Designing a minibinder for a Rothia VRR-NUC domain-containing protein

Target sequence: MSASEIRLHNINQWTEKQFQDNVIDLAKQLGYDLIYHTHDSRRSQPGFPDLVLINSRTGRTLWRELKSAKGRIRKEQQMWIDGLKAAGHDAEVWRPEDWFSERIRNELLGKVVA

Starting binder: GLLEQFEKLKKFFERLIKELSPSEDPELKKQAKDALDFLKKFDKKYDKYKKKKKKKGKKDDDDDEEEFEDEMEAALIQALIAAAELLRKLRS

This is the structural model for those sequences.
């Protein structure tokens, strides 16, 4: 098994909590200073995205539902994402594979990924 | 926590209000002021909750605490949405 395959396997084993913590740390490093995140899903609005990430200097704002590699998107979560997209907001789902591929880093940086 | 994020948002709106004058859109400045006022009204609500909790017996503290924390989170989400909308309009 290649080093790359081992790294992906380990990242795919992240719990949602571990994934969230790593994403938040990266977002802070990249200048995101207004961050909402859930500690307990029972306390959020039904289906509201796990993360709201705002860089107040650039105005870049991301709404992100975080899922483990195997986690399913609930209906309420999809409704929130669809509604935010329809309102013109950058709302998407992130999974650990998106960390490995650097999609998450690129989206935080505002880069267009082909 | 939640209280820290409330303070960061209040500071953000205060800064934005100062920076939006005199040549900025008055509507955006009003929206920032309304958001700040909303957060300040919640501070008063939180103070009342703390006083009520001190006087109340312990029997139902968990249910009251959960209800208030849900209300705090909803208020924070509303304020974050307002911040994101203002920033999006300023970037356009």
């Amino acid at each position: 098994m290649s080093a790359s395959e081992i790294r992906l396997h380990n990242i795919n084993q992240w719990t949602e909590k571990q994934f969230q913590d790593n994403v938040i740390d990266l977002a802070k490093q990249l200048g995101y200073d207004l961050i909402y995140h859930t500690h307990d899903s029972r306390r959020s609005q039904p289906g509201f995205p796990d993360l709201v990430l705002i860089n107040s200097r650039t105005g870049r704002t991301l709404w992100r539902e975080l899922k483990s590699a195997k986690g399913r998107i609930r209906k309420e979560q999809q409704m929130w994402i669809d509604g935010l997209k329809a309102a013109g907001h950058d709302a998407e789902v992130w999974r650990p594979e998106d960390w490995f591929s650097e999609r998450i880093r690129n989206e935080l940086l505002g880069k267009v990924v082909a | 926590g939640l209280l820290e994020q409330f303070e960061k948002l209040k500071k953000f709106f205060e800064r934005l209000i100062k920076e939006l004058s005199p040549s900025e859109d008055p509507e955006l400045k009003k929206q920032a002021k309304d958001a700040l006022d909303f957060l300040k009204k919640f501070d008063k609500k939180y103070d009342k909750y703390k006083k009520k909790k001190k006087k109340k017996g312990k029997k139902d503290d968990d249910d009251d605490e959960e209800e208030f924390e849900d209300e705090m989170e909803a208020a924070l989400i509303q304020a974050l949405i307002a911040a994101a909308e203002l920033l999006r309009k300023l970037r356009s």

The structures and binding effects that follow, however plausible, are computed predictions rather than measurements.

1. We begin with L76→A, in the binder's third helix. The predicted effect on binding is strongly positive. Both side chains rest against the target's Y36, but with alanine, binder Q5 also reaches that ring and shifts its hydrogen bond from the backbone of target I35 to that of H37. Binder E73 picks up target T38. The smaller residue probably lets the helices settle around Y36. This design becomes the incumbent, our best so far.

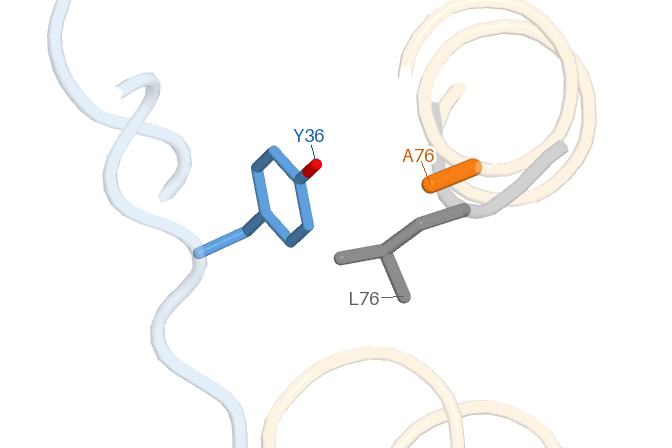
L76→A beside target Y36, with the old side chain gray, the new one orange and target residues blue. These views use one predicted model apiece and draw its polar contacts as dashes; some don't hold up in repeat predictions, and the text doesn't count them.

2. Note on E69→W, also in the third helix: predicted binding goes sharply down. Neither residue holds a steady contact, yet the Q5 hydrogen bond slips back to target I35, and A76 leaves target Y36. In the starting design E69 pairs with the target's R43, so losing a negative charge nearby may matter.

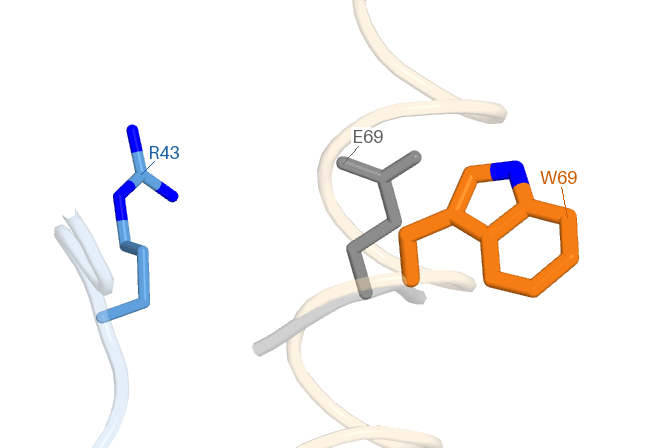
E69→W near target R43.

3. L2→I and L9→M in the first helix, with E73→S and L80→I in the third: a much worse binder, by prediction. I80 covers more of the target's hydrophobic strand surface, but short S73 loses glutamate's hydrogen bond to target Y36, and binder Q5 lets go of Y36 and H37. Those polar losses may outweigh the added packing.

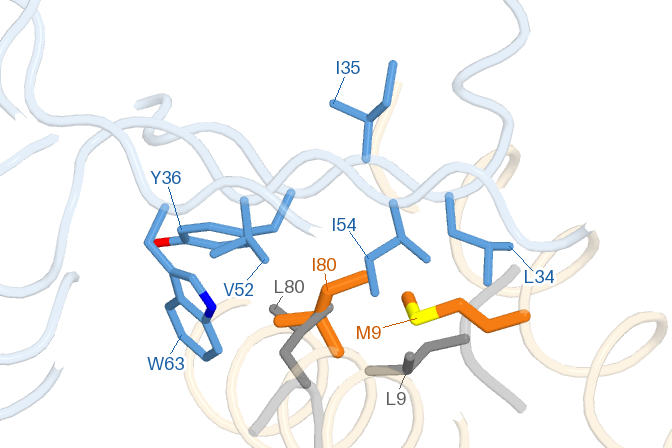
L80→I and L9→M with target L34, Y36, V52 and I54.

4. It seems from the modelling that the variant with L2→V, F12→Y, A76→V and L87→R binds far less strongly than the incumbent. No reliable complex emerges. Possible causes include a branched side chain at 76, against target Y36, and added polarity where F12 and L87 lie on target L34 and S56.

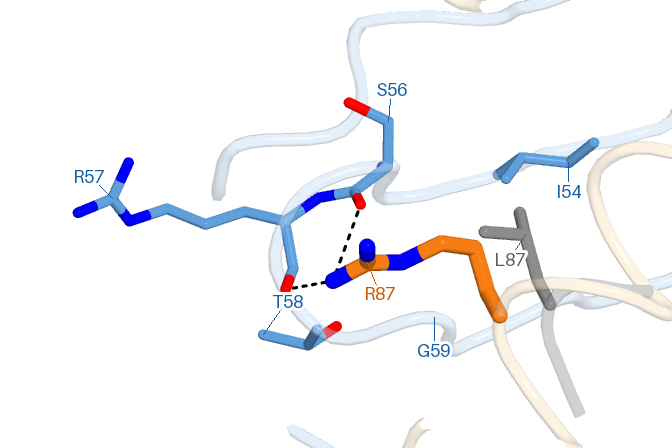
L87→R near target S56, R57 and G59.

5. Once L9→A, E69→L, L80→W and I81→T are made, the predicted interaction is badly undermined. Tryptophan spreads over target L34, I35, Y36, V52 and I54, but the small, polar T81 gives up isoleucine's hold on target W63. That loss may contribute, as may the missing charge at 69.

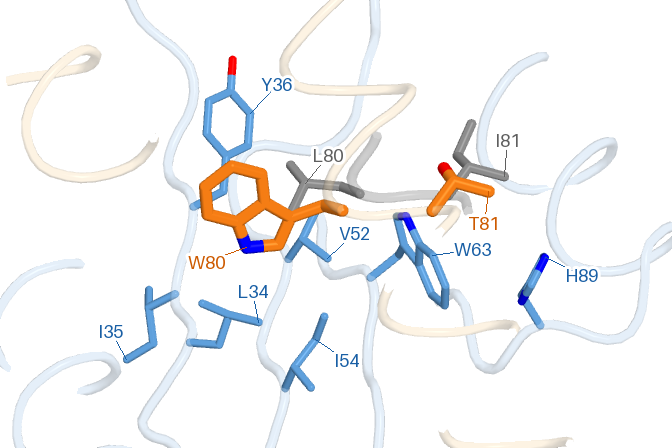
L80→W and I81→T with target Y36, V52, I54 and W63.

6. The computed effect of Q5→N, in the first helix, is negative. Asparagine is one carbon shorter, yet it still lies on target Y36 and hydrogen-bonds to the H37 backbone. The contacts don't explain the drop, and we keep glutamine.

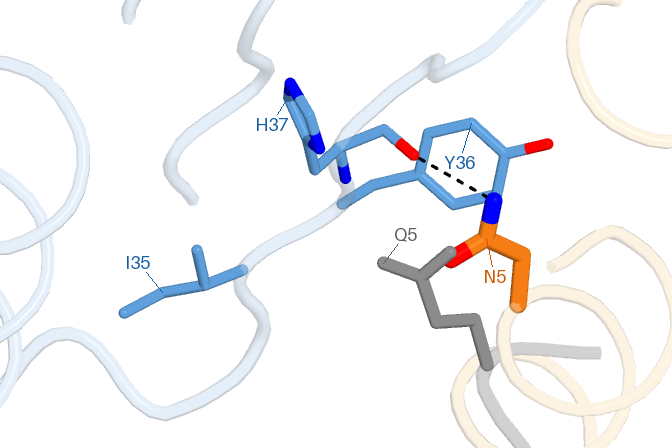
Q5→N beside target Y36 and H37.

7. Note on I77→L, I81→S, E85→L and R88→L, all along the third helix: predicted binding falls steeply. The binder finds no dependable placement. In the incumbent, I77 meets target Q45 and F48, and I81 meets W63. Serine plausibly leaves that aromatic patch uncovered, though any of the swaps could contribute.

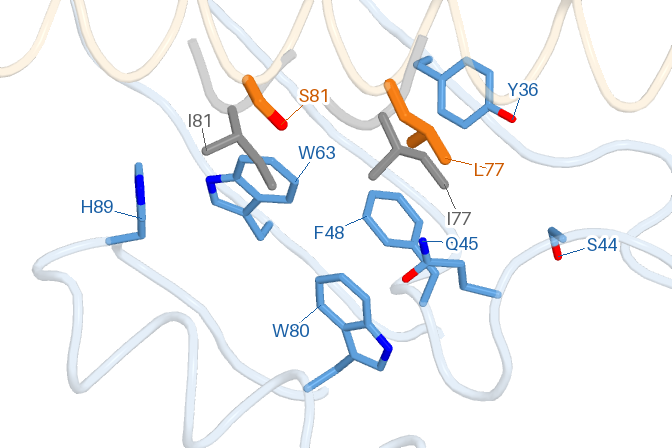
I77→L and I81→S near target Q45, F48 and W63.

8. G1→S at the N terminus, L9→I in the first helix, F38→S in the second and I81→F in the third: a better binder, as modelled. Where isoleucine at 81 reaches only the target's W63, phenylalanine also meets its F48, L84 and H89. Position 9 moves from grazing target L34 to leaning on Y36, while 1 and 38 make no lasting contact. A ring filling a largely aromatic pocket is an appealing explanation, but no swap is tested alone. We carry all four into the new incumbent.

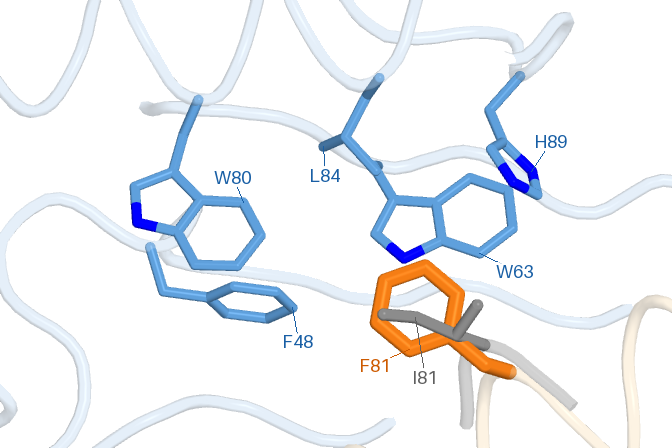
I81→F among target F48, W63, L84 and H89.

9. The variant with L2→I, E66→Y, I77→P and L80→I appears, in the model, to bind far more weakly than the incumbent. We get no trustworthy complex. Proline lacks the backbone hydrogen a helix needs, so it may distort the stretch facing target Q45 and F48. L2, which now rests on target Y36 and H39, is altered too.

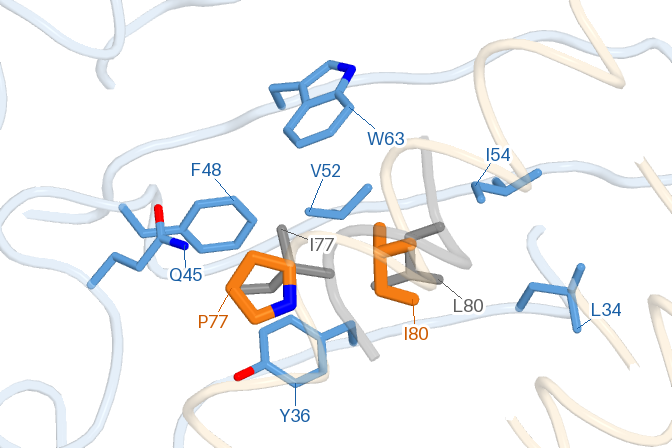
L80→I and I77→P near target Y36, Q45, F48 and V52.

10. With E66→V, A76→E, L87→A and R91→W in the third helix, the computed interaction is greatly weakened. E76 only brushes target Y36, and binder E73 loses its hydrogen bond to that tyrosine. At the helix end, A87 barely reaches target S56, and W91 bonds to the target's R57 backbone but drops arginine's bond to S56. Either region could be responsible.

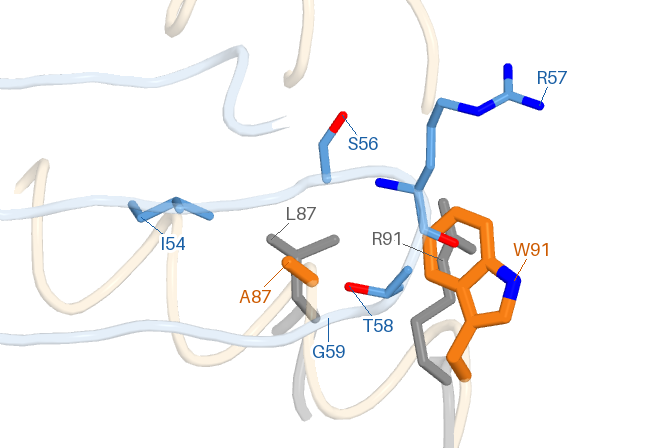
R91→W and L87→A along the target loop from S56 to G59.

11. The predicted effect of A76→Y is strongly negative. Tyrosine keeps the contact with target Y36 and adds packing and a backbone hydrogen bond at I35. But binder Q5 leaves Y36 and bonds to I35 instead of H37, and E73 loses target T38. This echoes the starting design with its leucine, suggesting that bulk at 76 displaces the neighbours.

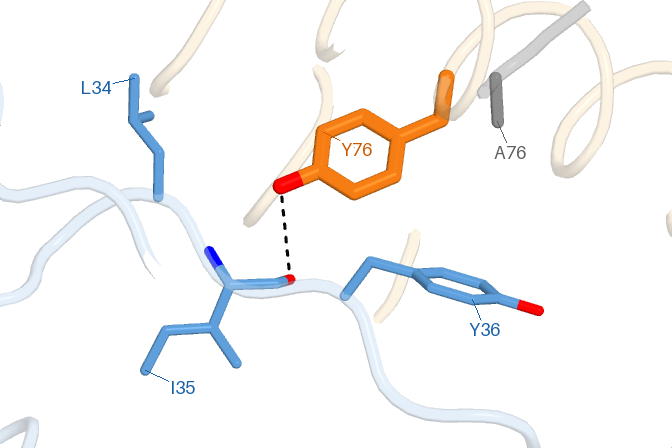
A76→Y beside target L34, I35 and Y36.

12. Note on K56→T, in the second helix: predicted binding stays about level. Neither residue engages the target, which probably explains the indifference. The incumbent keeps lysine.

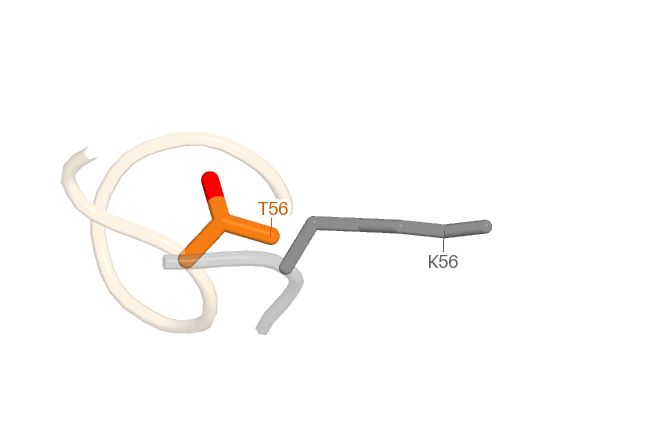
K56→T, with no target residue close enough to draw.

13. E66→D, A76→F, A84→N and L87→F: a far poorer binder in the calculation. No convincing arrangement forms. Larger side chains replace alanines that sit against target Y36 and T61, and a ring replaces the leucine on target S56, so crowding along the third helix is a reasonable guess.

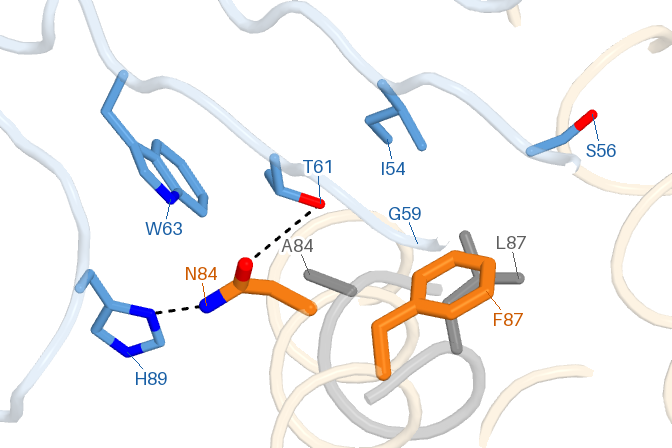
A84→N and L87→F near target S56, G59 and T61.

14. It seems that the Q5→Y, F12→M, E66→M and E73→Y variant is predicted to bind much less strongly than the incumbent. Its position on the target is unresolved. Q5 normally hydrogen-bonds to the target's H37 backbone, and E73 to Y36 and the H39 backbone. Bulky tyrosines probably cannot reproduce that geometry.

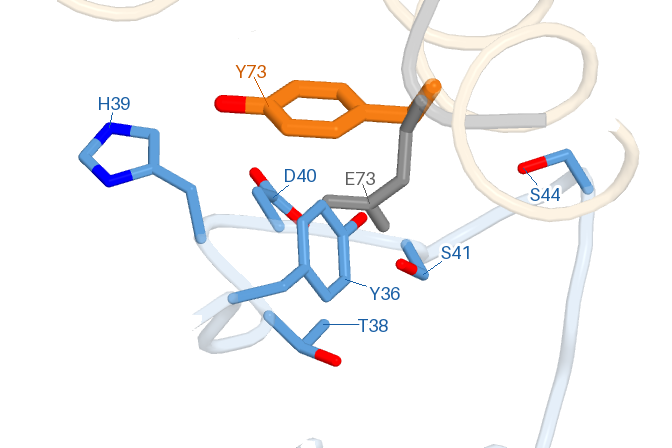
E73→Y near target Y36, T38 and H39.

15. Once E66→Q is made, the modelled interaction is roughly preserved. This third-helix residue goes from skimming target R43 to skimming R42, so its charge appears to count for little. The incumbent stands.

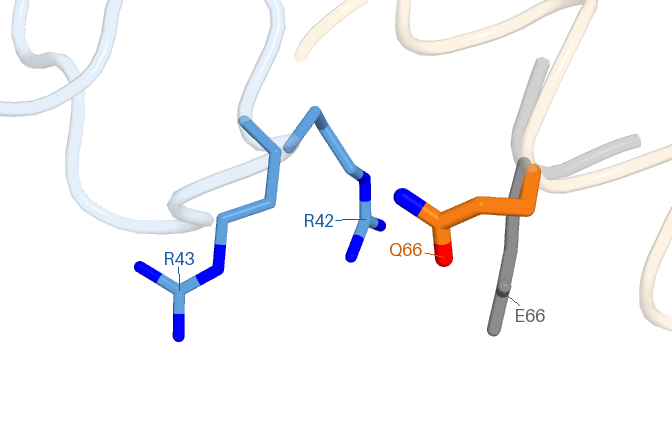
E66→Q near target R42 and R43.

16. The expected effect of Q5→M, K8→R, E73→N and F81→L is heavily negative. The model cannot place the binder with any certainty. Methionine cannot donate Q5's hydrogen bond, asparagine has less reach toward target Y36 and H39, and leucine offers less surface to the target's W63 pocket. We can't separate these costs.

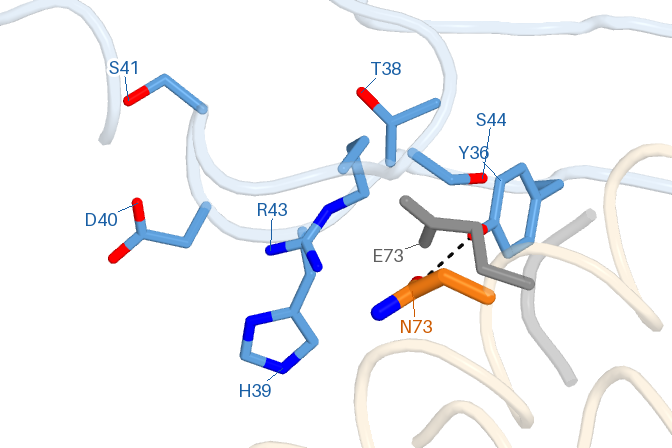
E73→N near target Y36, T38 and H39.

17. Note on L2→S, Q5→Y, K8→Y and A76→M: predicted binding drops a long way. Y8 gains a hold on target D33 and L34, and Y5 and M76 both touch Y36. However, S2 loses leucine's contacts with target Y36 and H39, and the bond from position 5 to the H37 backbone disappears. The new contacts apparently don't compensate.

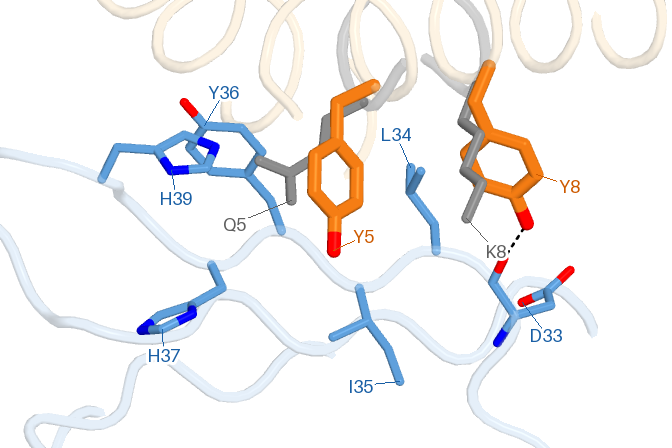
Q5→Y and K8→Y along target D33 to H39.

The best design overall is design 8, predicted to bind far better than the start, with a confidently modelled interface. It carries G1→S, L9→I, F38→S, L76→A and I81→F.

Final binder: SLLEQFEKIKKFFERLIKELSPSEDPELKKQAKDALDSLKKFDKKYDKYKKKKKKKGKKDDDDDEEEFEDEMEAAAIQALFAAAELLRKLRS

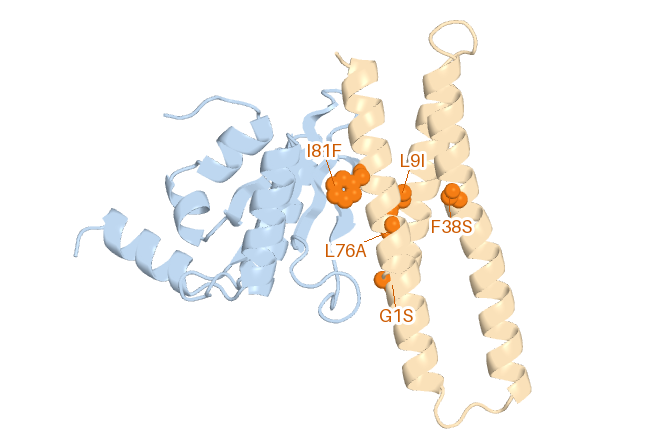
The final complex, with the target pale blue, the binder pale orange and the side chains changed from the start as orange spheres.

So what does this target want? The predictions favor a binder whose first and third helices close around the target's Y36. Binder L2, I9 and L80 supply hydrophobic packing there, with a small alanine at 76. Glutamine at 5 and glutamate at 73 supply hydrogen bonds to the target's H37 backbone, Y36 side chain and H39 backbone.

Beside that core, the predictions favor hydrophobic cover: binder I77 on target F48, F81 in the pocket lined by W63, F12 on L34 and A84 on T61. At the edges, binder L87 and R91 hold the target loop from S56 to G59, while R15 and D70 pair with the target's D33 and R43. Support for these residues comes from modelled contacts and grouped swaps, so it is less direct.

The single swaps argue against bulk at binder position 76, asparagine at 5 and tryptophan at 69. Grouped swaps also caution against replacing E73, putting small polar residues at 81 or proline at 77. Positions 56 and 66 each tolerate the swap tried alone. Above all, extra contacts do not improve predicted binding in these designs when they come at the expense of the arrangement around the target's Y36.